A tyrosine on a helix, flanked by isoleucine and leucine side chains, marks the site considered here on a CDC27 family protein from Campylobacter fetus. The target sequence may represent just one domain, and the design is a 94-residue minibinder.

Target: MIIKYAILLAEEFYKQNDYENAIKWAFTINSIDENEVKGWVIFAKAKYKIGKKEDALTVLNALQEKNISASIEELIEQIKKETL

Starting binder: DKELLEIIFKVAAKKGSPGARKKATKKAKENGFTPKTIKILVKIVVKDQVKNKKETEEYLKEVEKVVKDKNLSEEEKLDKLMDILFEVLAKNAQ

Here is the predicted structure of the unmutated complex.
């Protein structure tokens, strides 16, 4: 139940360009379930938006090694090409 | 904060007394929740829990009225937003 609202909060803060709060609520998502990919994805995207490209890639590369996914691979390429 | 979300939803699920709601609101203030954060949470909860479109619009309008009221302090805004949150959760009995 509460993980749904943590995800929605993180997503809304990201949409509003409030990347500090997006990161905070992404941490909350993964404190509830450390395997919730949405938390790590929001964290990485927000880190990229505040100029921390390498932090974003580090997280996404770790996710891809554990859970090979076309969507994660596409996000990595978008960040490398700076087209996100 | 995971704990605060758990407390809020537990209070709502048990149709929490005015005292229990006040305690949860105090904990939100102590954990640094701002009116901005609670506004977003209330809007998310309204859109998720309230099925009637007109009722949804009425709640969202009420939220915006509180946020835009220049006669309210930040603390008063947070108090009123938490009241709306508990009302929505209690009515929809999740």
């Amino acid at each position: 139940m509460i993980i749904k609202y943590a995800i929605l909060l993180a997503e809304e803060f990201y949409k509003q360009n409030d990347y500090e709060n997006a990161i905070k609520w992404a941490f909350t998502i993964n404190s509830i379930d450390e395997n919730e990919v949405k938390g790590w994805v929001i964290f990485a995207k927000a880190k990229y938006k505040i100029g921390k490209k390498e932090d974003a890639l580090t997280v996404l590369n770790a996710l891809q090694e554990k859970n090979i996914s076309a969507s994660i691979e596409e996000l990595i390429e978008q960040i490398k090409k700076e087209t996100l | 904060d995971k704990e605060l979300l758990e407390i809020i939803f537990k209070v709502a699920a048990k149709k929490g007394s005015p005292g229990a709601r006040k305690k949860a609101t105090k904990k939100a203030k102590e954990n640094g929740f701002t009116p901005k954060t609670i506004k977003i949470l209330v809007k998310i909860v309204v859109k998720d829990q309230v099925k009637n479109k007109k009722e949804t619009e009425e709640y969202l309008k009420e939220v915006e009225k509180v946020v835009k009221d220049k006669n309210l302090s930040e603390e008063e805004k947070l108090d009123k937003l938490m009241d709306i949150l508990f009302e929505v959760l209690a009515k929809n009995a999740q």

Every structure and outcome below comes from computation, and none from an experiment.

At the start, the binder's first helix lies against target Ile2, Tyr5, Trp25 and Ile32. Its third helix covers target Tyr5, Leu8, Leu9, Glu12 and Phe13, between salt bridges to target Lys4 and Asp18. Each mutant is built from the best design so far, the current lead, and compared with it.

Provided Asp1Met and Ile7Leu are present, the binder's hold on the target is predicted to tighten. Binder Asp1 only grazes target Lys24, Trp25 and Thr28, whereas methionine settles against them. Position 7 makes no lasting contact in either form, so the flexible, nonpolar methionine is the likelier cause, though it is not tested alone. Both replacements are carried forward.

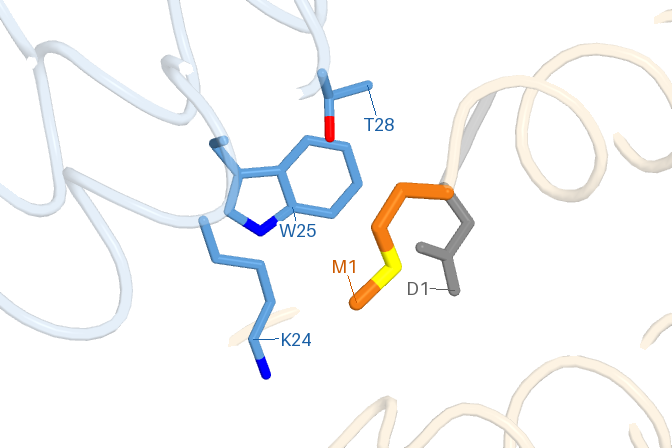
Asp1Met, with the old side chain in gray, the new one in orange, and target Lys24, Trp25 and Thr28 in blue. In every panel, a dashed line is a polar contact in that particular model; some don't hold up in repeat predictions, and the text doesn't count them.

Against the current lead, the mutant with Asn71Lys and Gln94Asn ties on predicted affinity. Both positions lie in binder loops and engage the target neither before nor after, so the added charge and shorter amide have no evident partner. The lead stays.

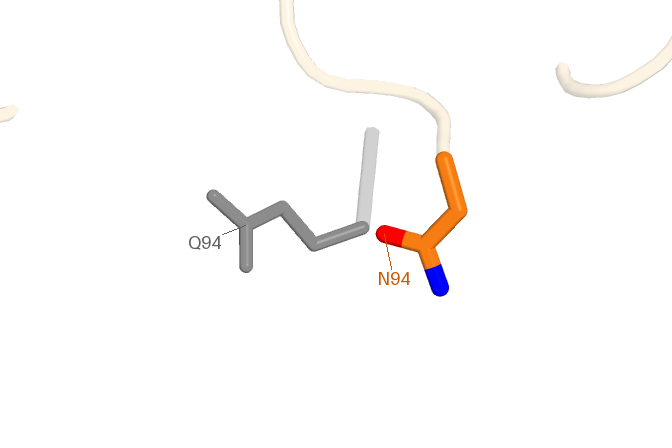
Gln94Asn, with no target residue near enough to draw.

The short version for Phe9Leu with Leu41Gln: much worse binding is expected. In the lead, binder Phe9 rests on target Ile2 and Tyr5, and binder Leu41 on target Leu9. The mutant cannot be placed reliably on the target, so its contacts are unknown. Removing a ring from the first helix while making the third more polar may undermine their shared hydrophobic face.

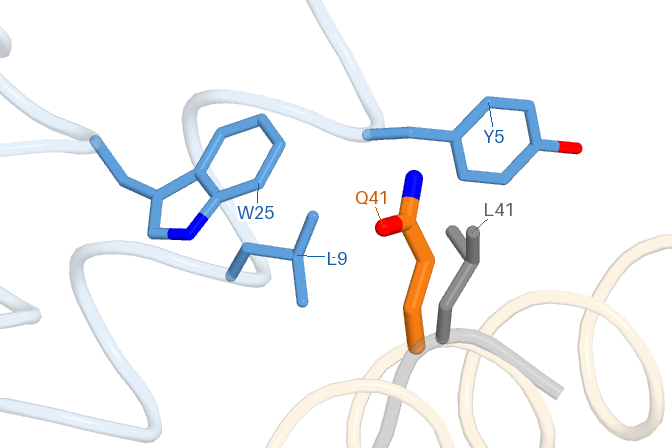
Leu41Gln, with the mutant overlaid on the lead's pose beside target Tyr5, Leu9 and Trp25.

The mutant with Val42Thr and Glu62Ala is expected to bind on par with the current lead. These positions, in the binder's third and fourth helices, have no stable target contact in either version, and neither replacement is kept. Even a direct neighbor of binder Leu41 can miss the interface, because a helix turns about 100 degrees per residue.

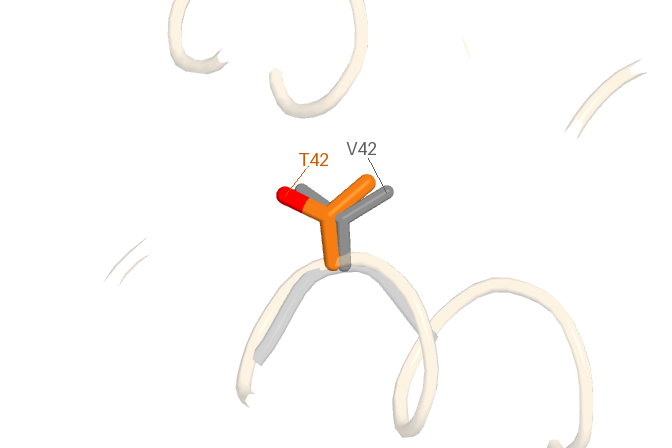
Val42Thr, with no target residue in drawing range.

The binder with Leu5Ala and Ile40Val underperforms the current lead in the prediction. Binder Leu5 spans target Ile2 and Trp25, but alanine reaches only Ile2. Valine at position 40 keeps isoleucine's partners, target Leu9, Glu12 and Phe13. Lost packing on the tryptophan is the more visible explanation, although the smaller valine may also contribute.

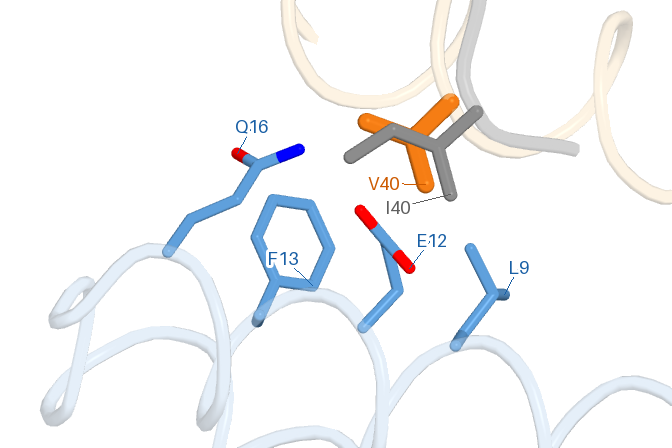
Ile40Val beside target Leu9, Glu12, Phe13 and Gln16.

With Met1Trp and Lys36Asp in place, the binder's modelled hold loosens. Tryptophan keeps target Lys24 and Trp25 but gives up Thr28, so a bigger side chain need not cover more. Binder Lys36 lies on target Phe13 and forms a salt bridge with target Asp18; aspartate loses the bridge and scarcely reaches the ring. Bringing like charges together plausibly adds to the cost.

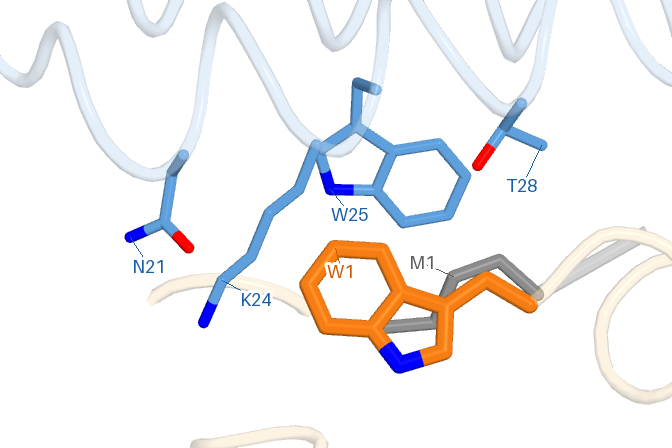
Met1Trp beside target Asn21, Lys24, Trp25 and Thr28.

Set against the current lead, the mutant with Ile44Met and Asp48Val loses on computed affinity. Methionine at binder position 44 stays on target Tyr5 and Leu8 but trades Leu9 for Glu12. Valine at 48 still touches Tyr5, yet cannot reproduce aspartate's hydrogen bond to it or the salt bridge to target Lys4. Either change in the third helix could account for the decline.

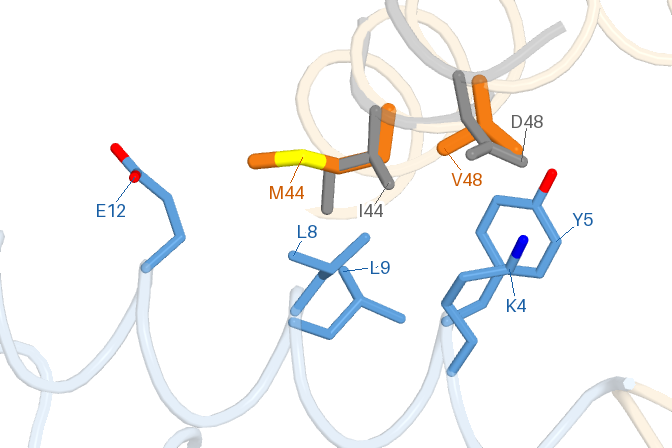
Ile44Met and Asp48Val among target Lys4, Tyr5, Leu8, Leu9 and Glu12.

For Glu6Arg with Asp48Ser, the prediction in brief is worse binding. Binder position 6 leans on target Ile2 with either charge. Serine at 48 preserves the hydrogen bond to target Tyr5 but loses aspartate's packing and its bridge to target Lys4. Elsewhere, binder Lys2 gains a hydrogen bond to the backbone of target Ser31, and binder Leu41 reaches Tyr5, without rescuing the mutant. Valine and serine both forfeit the salt bridge, which suggests that it matters.

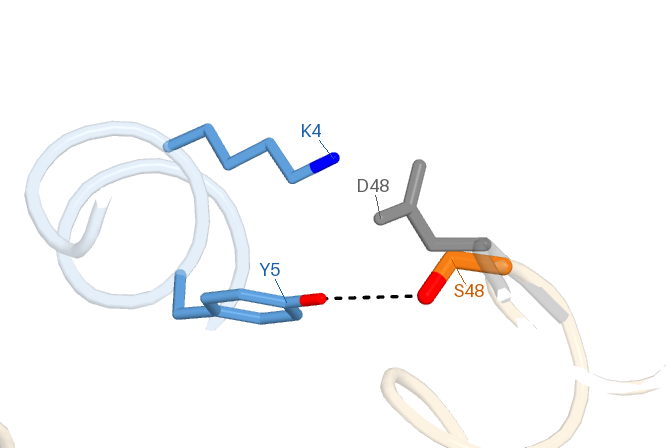
Asp48Ser beside target Lys4 and Tyr5.

The mutant with Glu75Asp and Gln94Asn is predicted to bind about as well as the current lead. Each replacement trims a methylene group, in the binder's fifth helix and at its terminus respectively, where neither old nor new residue holds on to the target.

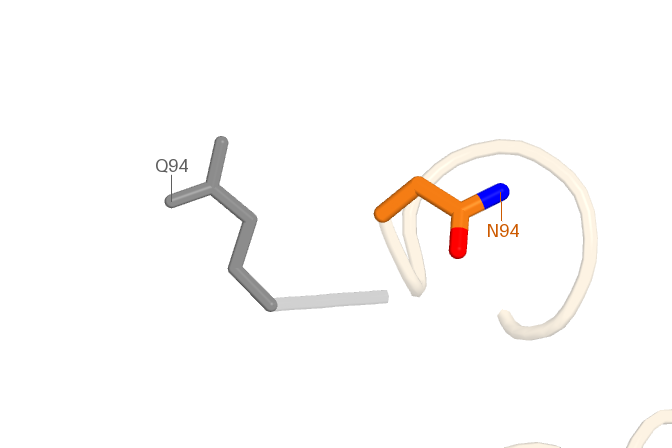
Gln94Asn, with the old binder overlaid on the new pose and no target residue close enough to show.

The binder with Leu5Ala and Phe9Tyr falls short of the current lead in modelled binding. Alanine again loses target Trp25 and now only brushes Ile2. Tyrosine at binder position 9 keeps target Ile2 but exchanges target Tyr5 for target Met1. The first helix thus lets go of the aromatic residues it had covered, probably at a cost, though the hydroxyl's own effect is not isolated.

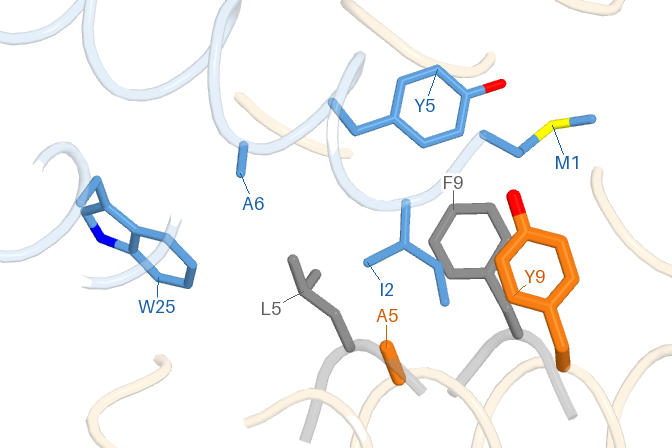
Phe9Tyr and Leu5Ala near target Met1, Ile2, Tyr5, Ala6 and Trp25.

Once Phe9Val and Leu41Ile are introduced, the predicted hold loosens sharply. Isoleucine at binder position 41 retains target Leu9, but valine at 9 abandons target Ile2 and Tyr5 and meets only target Met1. Short, branched valine has less reach than phenylalanine and suits a helix less well. Both large losses so far remove the ring at position 9, which implicates it, although both also alter position 41.

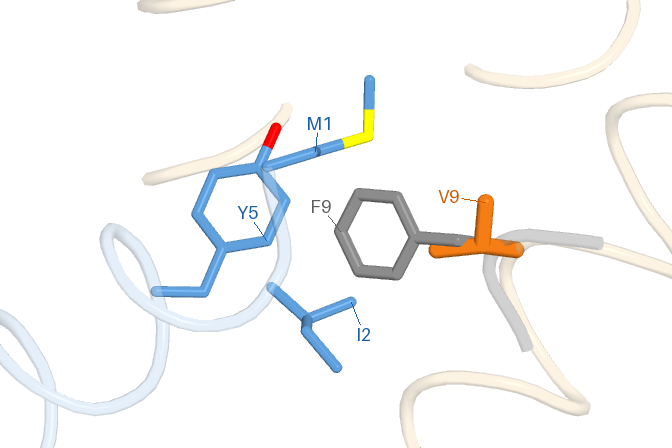
Phe9Val near target Met1, Ile2 and Tyr5.

Compared with the current lead, the mutant with Leu5Tyr and Leu41Gln loses on predicted affinity. The new tyrosine keeps target Ile2 and Trp25 and adds Thr28. Glutamine only skims target Tyr5 and Leu9, while binder Thr37 picks up contact with Leu9. A polar amide is plausibly a poor substitute for leucine against this oily patch.

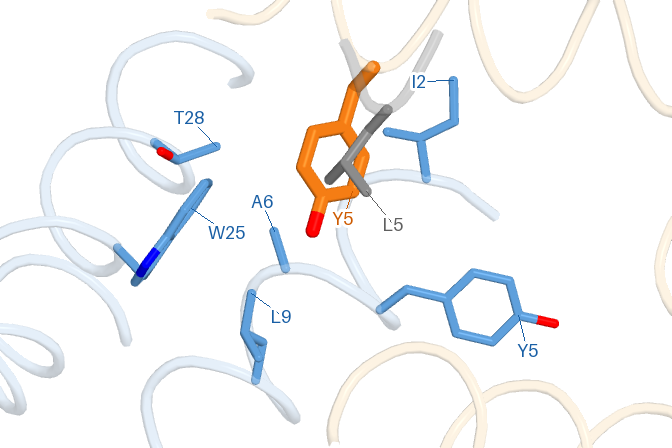
Leu5Tyr among target Ile2, Tyr5, Ala6, Leu9, Trp25 and Thr28.

The short version for Met1Asp with Ile40Ala: weaker predicted binding. Aspartate forms a salt bridge with target Lys24 and keeps Trp25, but loses Thr28. Alanine retains target Phe13 while dropping Leu9 and Glu12, and binder Thr37 also leaves Phe13. The new charge pair apparently cannot repay so much lost packing.

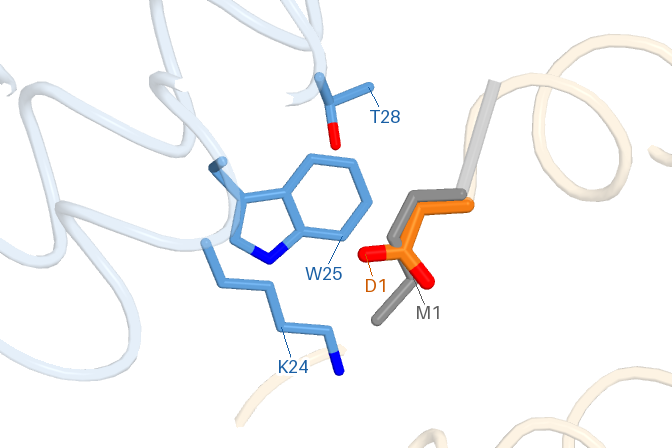
Met1Asp beside target Lys24, Trp25 and Thr28.

The mutant with Lys68Asn and Gln94Asn is expected to bind much like the current lead. Neither position 68, in the binder's fourth helix, nor the terminal residue has a persistent target partner before or after, which fits the unchanged result.

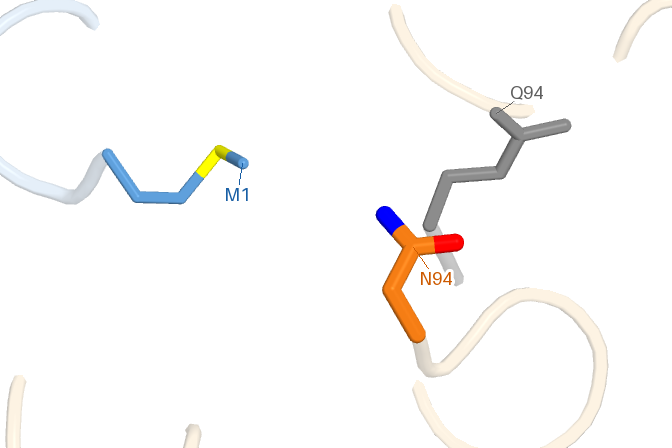
Gln94Asn with target Met1 nearby.

The binder with Leu5Phe and Phe33Leu is predicted to outbind the current lead. Phenylalanine at position 5 keeps target Ile2 and Trp25 and adds Tyr5 and Ala6, while leucine at loop position 33 touches Trp25 more lightly than the old ring did. Binder Lys2 gains target Ser31, and binder Leu41 loses target Leu9. It is tempting to credit the broader packing at position 5, but a paired change cannot establish that. Both replacements enter the lead.

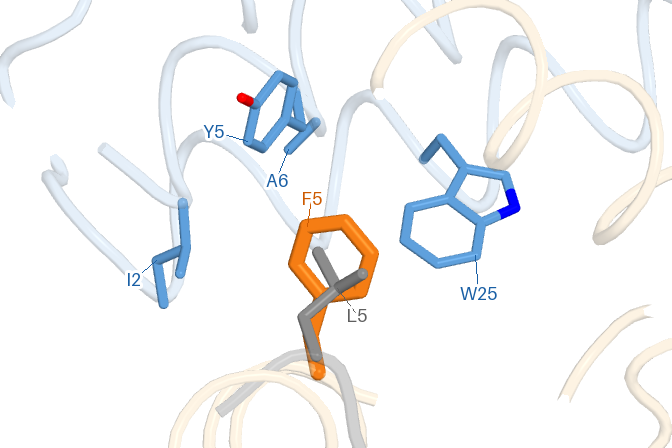
Leu5Phe among target Ile2, Tyr5, Ala6 and Trp25.

Given Phe5Leu and Glu75Asp, the binder's computed hold stays about the same. Restored leucine touches just target Ile2 and Trp25, binder Leu41 regains target Leu9, and binder Lys2 releases target Ser31. Position 75 remains out of contact. Since the ring at position 5 seems dispensable, Phe33Leu is the likelier source of the preceding gain, for reasons the contacts do not reveal. The lead keeps Phe5.

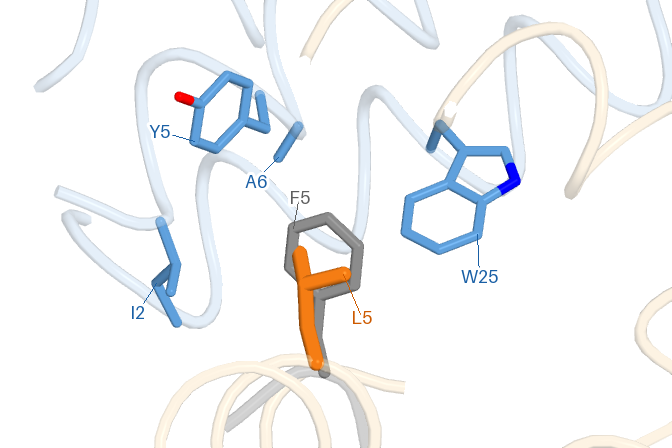
Phe5Leu among target Ile2, Tyr5, Ala6 and Trp25.

Against the current lead, the mutant with Lys39Arg and Gln49Leu draws level on modelled affinity. Binder position 39 has no regular partner with either basic residue. Leucine at 49 gives up glutamine's hydrogen bond to target Tyr5 for a glancing touch, so that bond appears to be worth little. Neither replacement is retained.

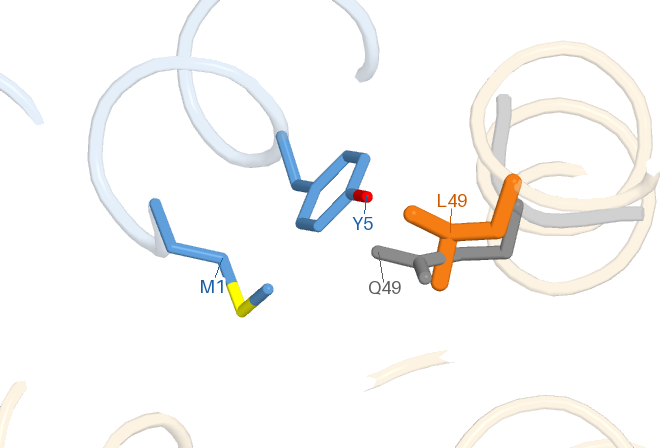
Gln49Leu near target Met1 and Tyr5.

For Phe5Leu with Ala12Gly, the prediction in brief is better binding. Leucine now rests only on target Trp25, giving up Ile2, Tyr5 and Ala6. Binder Leu41 again recovers target Leu9, and binder Lys2 loses target Ser31. Because Phe5Leu brought no gain earlier, Ala12Gly probably contributes, yet neither residue at 12 makes lasting target contact. Glycine might let the first helix settle differently, but the contacts leave the gain unexplained. This mutant becomes the lead.

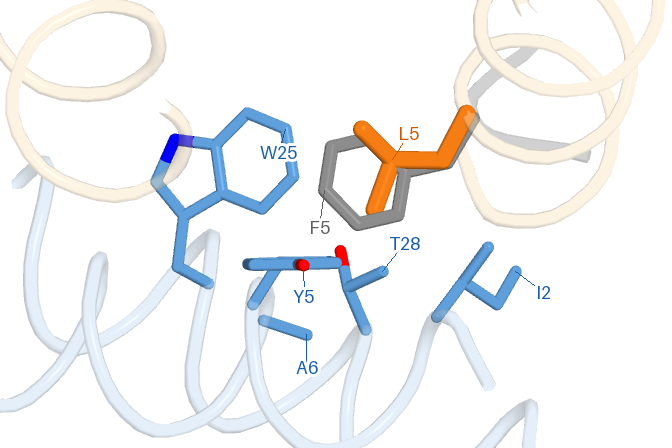
Phe5Leu near target Ile2, Tyr5, Ala6, Trp25 and Thr28.

The mutant with Gln49Leu and Glu62Ala is expected to match the current lead in binding. The hydrogen bond from binder position 49 to target Tyr5 again disappears without evident penalty, and position 62 stays clear of the interface. The lead is unchanged.

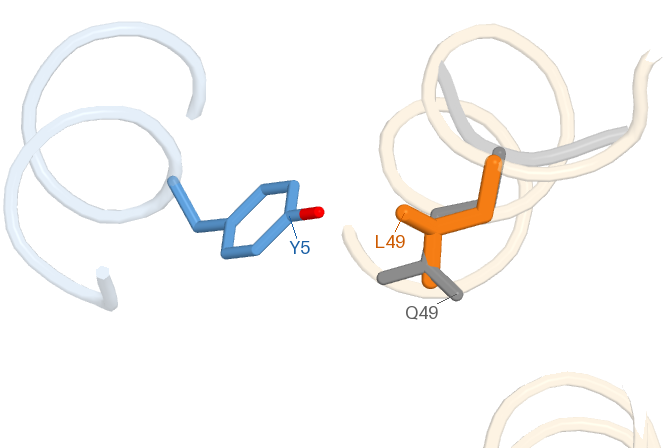
Gln49Leu beside target Tyr5.

The best design overall is the lead produced by Phe5Leu with Ala12Gly. It differs from the start by Asp1Met, Ile7Leu, Ala12Gly and Phe33Leu, position 5 having returned to leucine. Its interface is modelled with confidence, and it is predicted to bind far better than the starting design.

Final binder: MKELLELIFKVGAKKGSPGARKKATKKAKENGLTPKTIKILVKIVVKDQVKNKKETEEYLKEVEKVVKDKNLSEEEKLDKLMDILFEVLAKNAQ

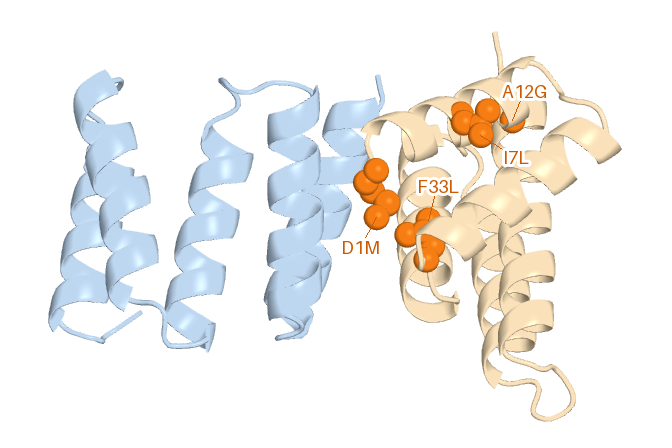
The final complex, with the target pale blue, the binder pale orange, and side chains that differ from the start as orange spheres.

For this target, the predictions favor a well-filled hydrophobic face bordered by complementary charges, although paired replacements make each single assignment an inference. Near the binder's N terminus, they favor methionine at 1 against target Lys24, Trp25 and Thr28, leucine or phenylalanine at 5 to reach Trp25, and especially phenylalanine at 9 against target Ile2 and Tyr5. Glycine at 12 and leucine at 33 accompany gains whose mechanism is unclear.

Along the third helix, they favor the bulky aliphatic Ile40, Leu41 and Ile44 around target Leu9, with binder Lys36 paired to target Asp18 and binder Asp48 to target Lys4 and Tyr5. Binder position 49 can spare its hydrogen bond, and the replacements tried beyond the third helix make little difference. The predictions argue against shrinking binder position 5, 9 or 40 to a small side chain, putting a polar residue at 41, or breaking either salt bridge.